# Nanobody variants against a DUF7079 domain-containing protein

The target is a DUF7079 domain-containing protein from Pseudomonadota.

Target sequence, possibly one domain of the protein: MGNILTDIDLCEALSDIFVDNEVDYEYIASVAKHFPLEHVEMVFFEWVAPVCYTNGFTPVPPVWTFFDREQLWEDIQIVREKKIMGNKIEKIKMDIRQCFLRRYLAKDWQYLKKRLVD

Starting nanobody, numbered sequentially along the chain: EVQLLESGGGLVQPGGSLRLSCAASGFTFRYYLMSWVRQAPGKGPEWVSAIGAGGIYTDYADSVKGRFTISRDNSKNTLYLQMNSLRAEDTAVYYCAKGYKPDLGGDYYRGQGTLVTVSS

Predicted complex (target, then binder):
């Protein structure tokens, strides 16, 4: 059988970082190690984080136990499409949010990265 | 395998309208950006329009902006192009394709096309 992992699989695994439970970095790394490190970093910060962390910007923060695989991927397509086809204001907001996400999630990224480079 | 079947082309007078359809199968249609590409006789392919997977975002070539409307029905796995105010220069074979601006020189991810002829 072809055991080729896809971007959908990578996104689903990385989304576990954002659930309100103890994070299983060993599992996430077991999926992510099949991809180039630079690709994993881009997917984490530019695809997954904007979708999964966005739910924390509401006045009442949601409690997440997991993210639905298909809904996650559909929401990620909206983020990717906004980067390509969004208006100027949307693109500026996206850039500002990306700066915030990279700073806020730096430690989370370093925890995962250590397991990918070893 | 990816299959895309275009239809709705024909002969129309300048200023007229046509609606093209593209039936998609062999992939999860709602997951992907779709586009229309056209190729006029003796010319290379030209990107026309794209629509996001959920139908929220659209984009158009300057040459068709304001005259053409791209849409999709994810429940029917179908992509559409409404063409209004048609001009002679719109004469081309129209192809649907998977992706935003797919490899315009390749044949994968597109069907046989549908011919639109705009002539008096």
């Amino acid at each position: 059988m072809g055991n080729i992992l896809t971007d959908i699989d990578l996104c689903e695994a990385l989304s576990d970082i954002f659930v309100d439970n103890e994070v299983d970095y060993e599992y996430i790394a077991s999926v992510a190690k099949h991809f180039p490190l630079e690709h994993v970093e881009m997917v984490f910060f530019e695809w997954v984080a904007p979708v999964c962390y966005t739910n924390g910007f509401t006045p009442v923060p949601p409690v997440w136990t997991f993210f639905d695989r298909e809904q996650l991927w559909e929401d990620i397509q909206i983020v990717r499409e906004k980067k390509i086809m969004g208006n100027k204001i949307e693109k500026i907001k996206m850039d500002i949010r990306q700066c915030f996400l990279r700073r806020y999630l730096a430690k989370d990224w370093q925890y995962l990265k250590k397991r990918l480079v070893d | 395998e990816v299959q895309l079947l275009e239809s709705g082309g024909g002969l129309v007078q300048p200023g007229g309208s046509l609606r093209l359809s593209c039936a998609a199968s062999g992939f999860t249609f709602r997951y992907y950006l779709m586009s229309w590409v056209r190729q006029a006789p003796g010319k290379g392919p030209e990107w026309v329009s794209a629509i996001g997977a959920g139908g929220i975002y659209t984009d158009y070539a300057d040459s068709v902006k304001g005259r053409f409307t791209i849409s999709r029905d994810n429940s029917k796995n179908t992509l559409y192009l409404q063409m209004n105010s048609l001009r002679a220069e719109d004469t081309a074979v129209y192809y649907c394709a998977k992706g935003y601006k797919p490899d315009l020189g390749g044949d994968y991810y597109r069907g046989q096309g549908t011919l639109v002829t705009v002539s008096s």

All structures and effects here are computed rather than measured, with each outcome drawn from a comparison of predicted interfaces.

## CDR2 and CDR1 along the target's helical face

The first step mutates the nanobody's glycine 54 to glutamine, and the variant ranks better. Gly54, in CDR2, only grazes the target's Glu81, while Gln54 brushes the target's Glu74 instead. Such light contacts do not explain the gain. This variant becomes the parent sequence, the best design so far, on which new mutations are made and judged.

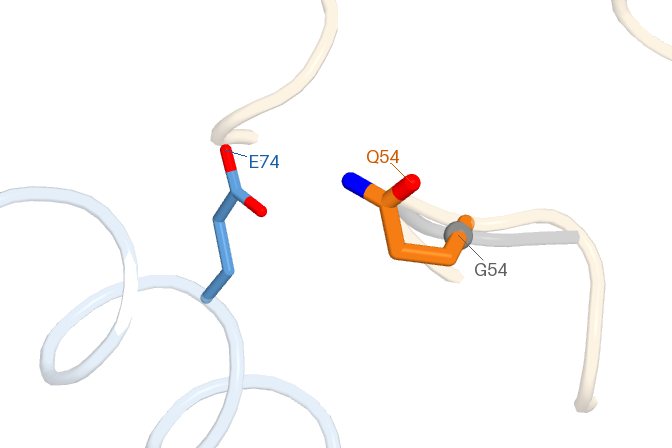
Glycine 54 to glutamine near target Glu74, with the old side chain in gray, the new one in orange and target residues in blue. These views use one predicted model apiece and draw its polar contacts as dashes; only those that persist from model to model count as bonds in the text.

Changing tyrosine 57 to valine in CDR2 makes predicted binding far weaker. The tyrosine lies against the target's Glu81, Lys82, Met85 and Gly86 and hydrogen-bonds to Glu90. Valine reaches neither Gly86 nor Glu90, and the binder's Tyr31 also loses contacts. The ring's reach and its hydroxyl probably matter, and Tyr57 stays.

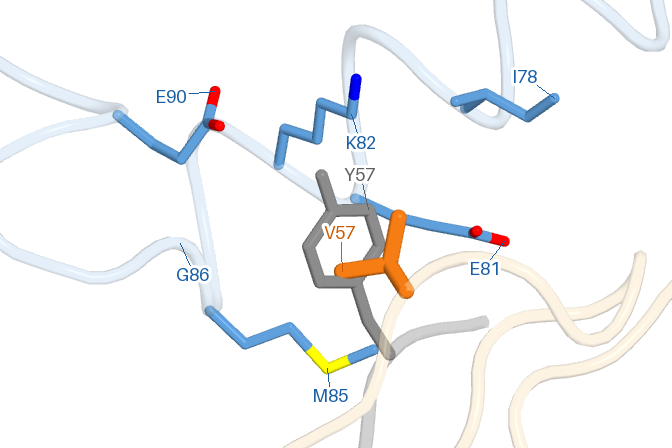
Tyrosine 57 to valine, with target Glu81, Lys82, Met85, Gly86 and Glu90.

With leucine 33 to glutamine in CDR1, the design ranks far worse. Leu33 rests on the target's Glu81 and Met85, whereas the variant cannot be placed reliably. A polar amide may be a poor neighbor for methionine, though no dependable structure shows this. The parent sequence keeps leucine.

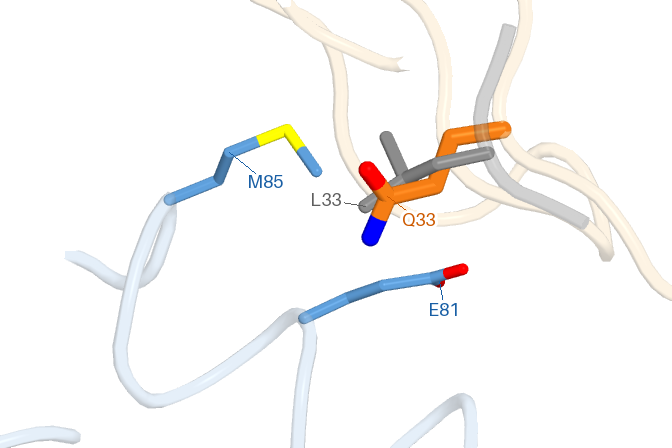
Leucine 33 to glutamine beside target Glu81 and Met85.

Mutating glycine 52 to valine in CDR2 is predicted to destabilize the complex greatly. Gly52 sits just within reach of the target's Glu81 and Met85, and the valine variant has no trustworthy binding arrangement. There is plausibly no room for a branched side chain, and glycine remains.

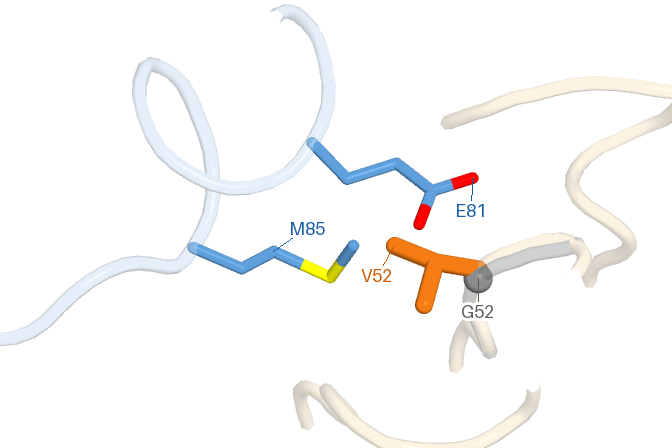
Glycine 52 to valine, overlaid on the earlier design's pose, with target Glu81 and Met85.

Arginine 30 to tyrosine, in CDR1, leaves predicted binding about the same. Arg30 forms salt bridges with the target's Glu70 and Glu74, while tyrosine simply leans on Glu74. The contacts do not make clear why losing both charge pairs is tolerated here. The mutation is not kept.

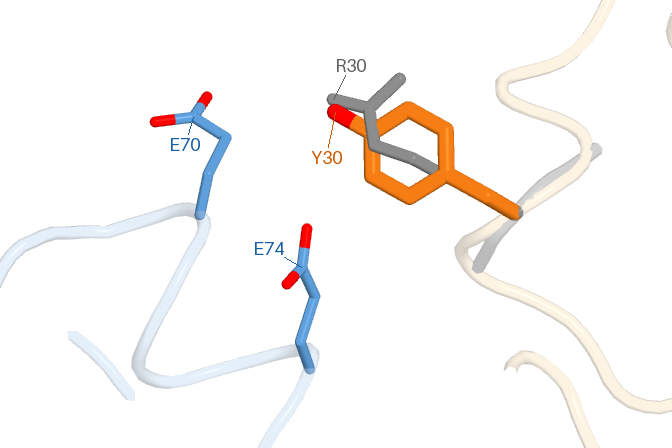
Arginine 30 to tyrosine near target Glu70 and Glu74.

The next step, alanine 53 to threonine in CDR2, ranks worse. Threonine preserves alanine's backbone hydrogen bond to the target's Glu81, adds one from its side chain and touches the target's Gln77. However, the binder's Ile56 loses contact with the target's Ile78, so the added bulk may disturb neighboring packing. The parent sequence is unchanged.

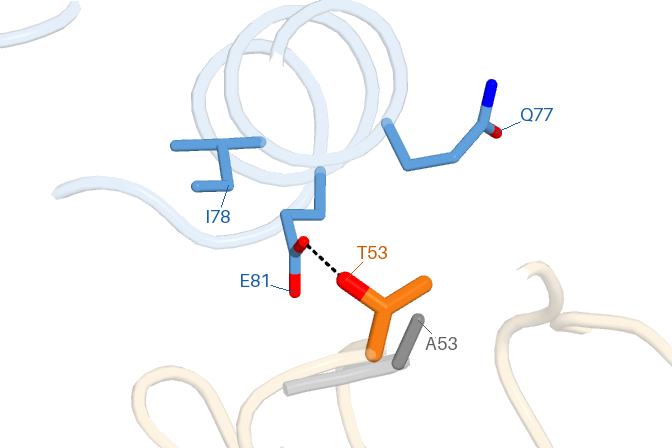
Alanine 53 to threonine, with target Gln77, Ile78 and Glu81.

## Around target Ile84 and Met85

Threonine 58 to isoleucine in CDR2 ranks about level with the parent sequence. Thr58 only skims the target's Met85, and isoleucine makes no consistent contact, which suggests a peripheral position. Threonine is retained.

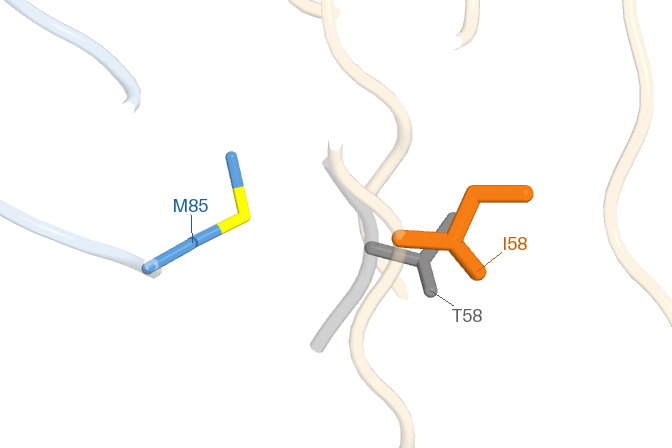
Threonine 58 to isoleucine near target Met85.

In CDR3, tyrosine 100 to phenylalanine makes little difference to predicted binding. Either ring sits against the target's Ile84 and Met85, so the hydroxyl appears dispensable on this nonpolar patch. Tyr100 stays.

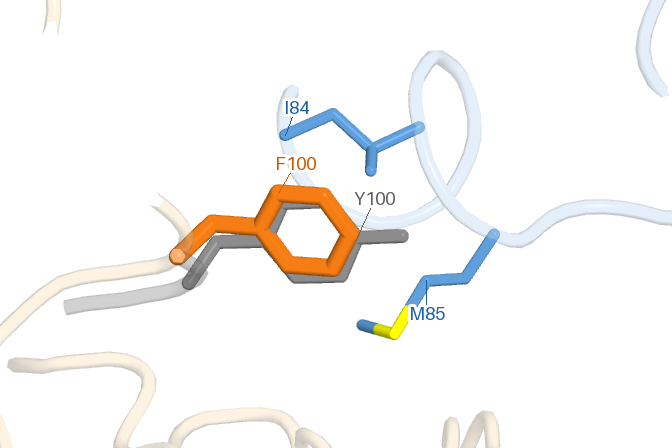
Tyrosine 100 to phenylalanine beside target Ile84 and Met85.

## CDR2 between target Glu74 and Glu81

The variant carrying glutamine 54 to lysine is predicted to bind more weakly. Where glutamine only brushes the target's Glu74, lysine forms a salt bridge with it and also lies against the target's Ile78. These contacts look favorable and do not explain the loss, although stripping water from a charged group can cost more than a salt bridge returns. Glutamine is kept.

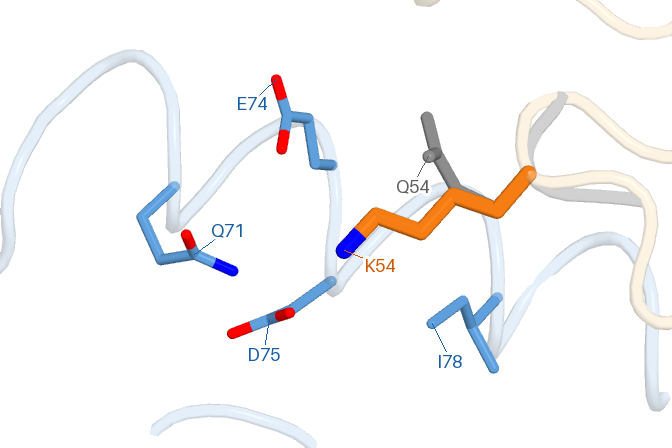
Glutamine 54 to lysine, with target Gln71, Glu74, Asp75 and Ile78.

Predicted binding is weaker after the mutation of alanine 53 to histidine. Histidine keeps the backbone bond to the target's Glu81, adds hydrogen bonds to that residue and to the backbone of Glu74, and presses against Gln77, Ile78 and Glu81. Meanwhile, the binder's Leu33 loses target Glu81, and its Ile56 loses target Ile78. As with threonine, a larger residue seems to gain contacts at its neighbors' expense, and the mutation is dropped.

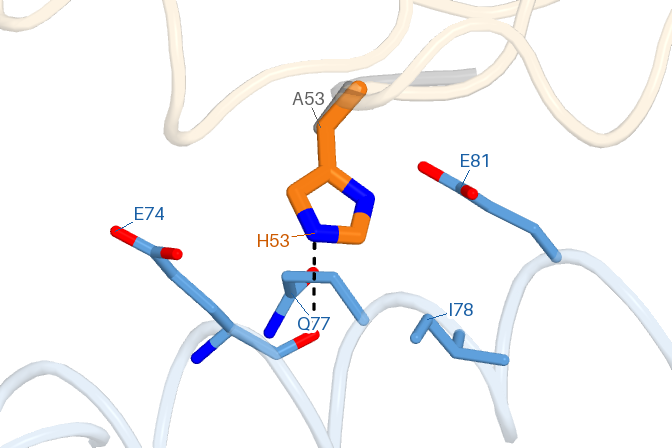
Alanine 53 to histidine among target Glu74, Gln77, Ile78 and Glu81.

## CDR3 and the nonpolar patch

Changing lysine 101 to tyrosine is predicted to stabilize the complex. Lys101 has no lasting contact with the target, whereas tyrosine lies across its Ile84 and Met85, and the binder's Leu104 now meets Ile84 too. Covering this hydrophobic patch apparently outweighs losses in CDR1, where Leu33 leaves target Glu81 and Met85 and Tyr31 leaves target Glu70. Tyr101 joins Gln54 in the parent sequence.

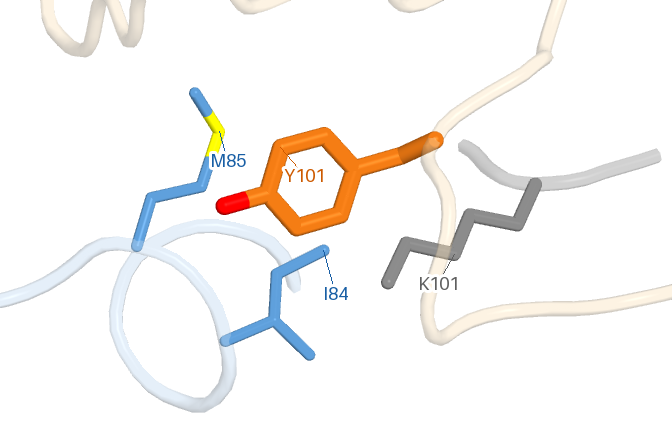
Lysine 101 to tyrosine, with target Ile84 and Met85.

## CDR1 and CDR2 facing the target's glutamates

Arginine 30 to histidine ranks worse. Histidine still touches the target's Glu74 and hydrogen-bonds to it, but the salt bridges to Glu70 and Glu74 disappear. Other contacts shift as well, with the binder's Gln54 losing target Ile78 and its Tyr101 leaving the nonpolar patch. A shorter, mostly neutral side chain may hold this arrangement less well. Arginine remains.

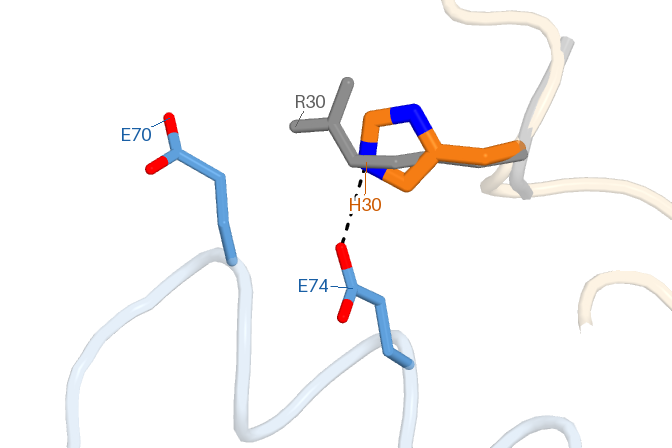
Arginine 30 to histidine beside target Glu70 and Glu74.

Made on the current parent sequence, arginine 30 to tyrosine gives far weaker predicted binding. Tyrosine again trades the salt bridges for simple contact with the target's Glu74. This time, despite some gains elsewhere, the binder's Tyr31, Gln54 and Tyr101 lose target Glu74, Ile78 and Ile84, respectively. The same mutation is neutral alongside Lys101, so the arrangement with Tyr101 seems to depend more on Arg30, which is kept.

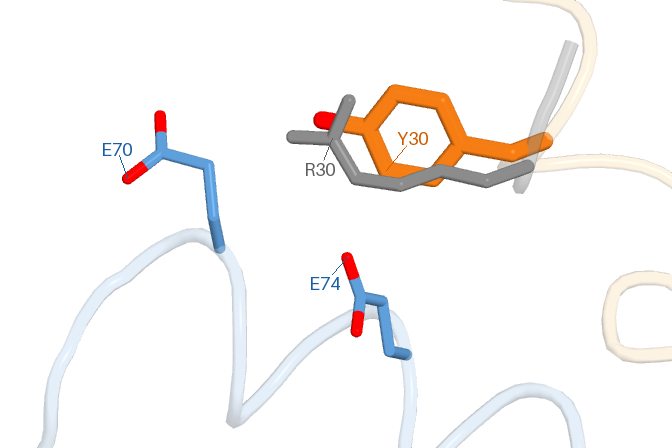
Arginine 30 to tyrosine, with target Glu70 and Glu74.

Glutamine 54 to lysine, now in the presence of Tyr101, ranks far worse. Gln54 rests on the target's Ile78 in this parent sequence, and the lysine variant yields no reliable placement to interpret. Lysine is thus disfavored in both backgrounds despite the acidic residues nearby, and glutamine stays.

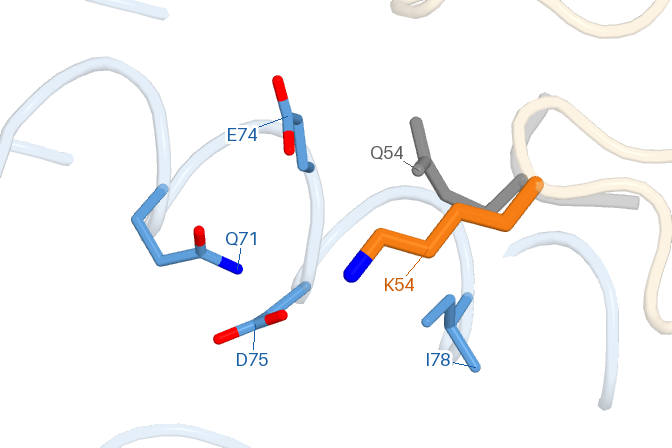
Glutamine 54 to lysine near target Gln71, Glu74, Asp75 and Ile78.

With alanine 53 to serine, the nanobody is predicted to bind more tightly. The backbone hydrogen bond to the target's Glu81 persists, and the hydroxyl adds another. Threonine and histidine also bond to Glu81, on an earlier parent sequence, but serine does so without costing the binder's Ile56 its contact. Small size is the likely advantage, and Ser53 is carried forward.

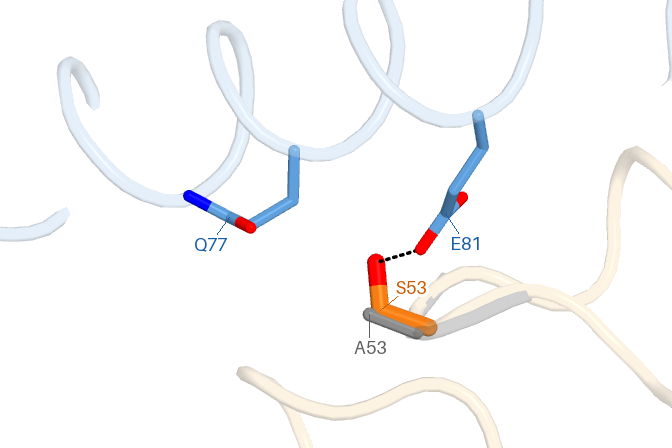
Alanine 53 to serine beside target Gln77 and Glu81.

## Aromatic positions in CDR1 and CDR3

Mutating tyrosine 31 to leucine in CDR1 is predicted to destabilize the complex. Tyr31 spans the target's Ile8, Trp73 and Glu74, while leucine misses Ile8. The longer, flat ring probably covers this surface better, and it remains in place.

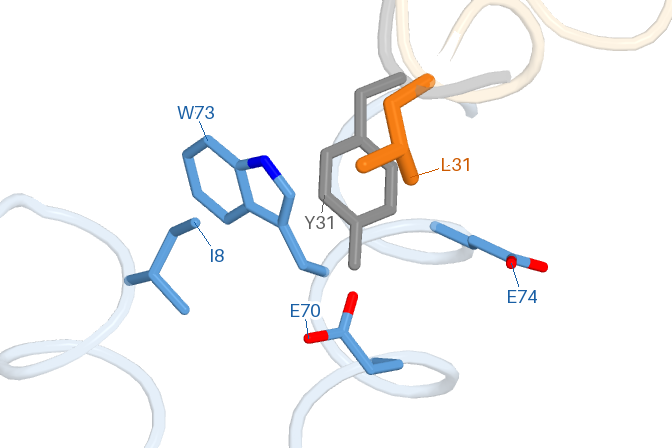
Tyrosine 31 to leucine, with target Ile8, Glu70, Trp73 and Glu74.

Tyrosine 101 to phenylalanine leaves the ranking essentially unchanged. In this parent sequence Tyr101 contacts the target's Met85, while phenylalanine finds no consistent partner. The binder's Tyr100 takes over from Leu104 against target Ile84, which may compensate. Tyr101 is retained.

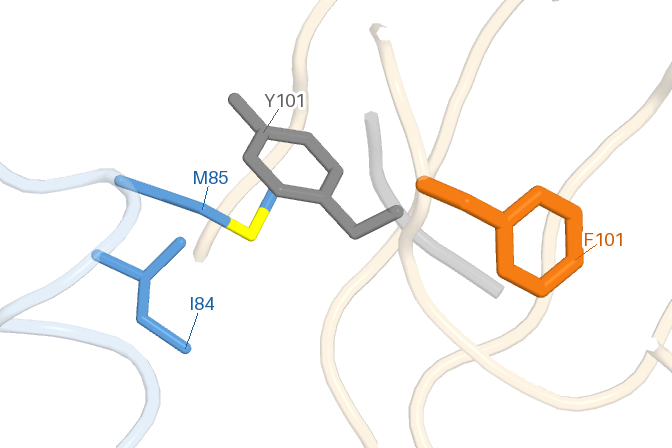
Tyrosine 101 to phenylalanine near target Ile84 and Met85.

## The whole interface

The best design combines glycine 54 to glutamine, lysine 101 to tyrosine and alanine 53 to serine. It ranks far better than the starting nanobody, and its interface is predicted with confidence.

Its sequence: EVQLLESGGGLVQPGGSLRLSCAASGFTFRYYLMSWVRQAPGKGPEWVSAIGSQGIYTDYADSVKGRFTISRDNSKNTLYLQMNSLRAEDTAVYYCAKGYYPDLGGDYYRGQGTLVTVSS

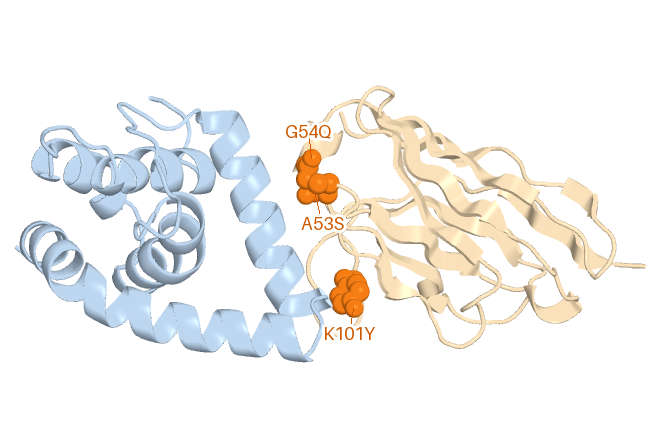
The final complex, with the target in pale blue, the binder in pale orange and the side chains that differ from the start as orange spheres.

The predictions favor a binder that pairs with the target's glutamates while covering the nonpolar residues around them. In CDR1, that means arginine at 30 for target Glu70 and Glu74, and tyrosine at 31 for target Ile8 and Trp73. In CDR2, they favor a small hydrogen-bond donor at 53 for target Glu81, Gln54 and Ile56 against target Ile78, and tyrosine at 57 across target Glu81, Lys82, Met85 and Gly86. In CDR3, an aromatic residue at 101 is preferred to lysine, with Tyr101 and Leu104 covering target Met85 and Ile84. The hydroxyls at 100 and 101 each appear optional.

On the binder, the predictions disfavor valine at 52 or 57, threonine or histidine at 53, lysine at 54, leucine at 31, and histidine or tyrosine at 30 once Tyr101 is present. They also disfavor glutamine at 33, although Leu33 is not among the best design's main contacts. Added contacts alone are a poor guide to predicted binding, especially when neighboring residues lose theirs.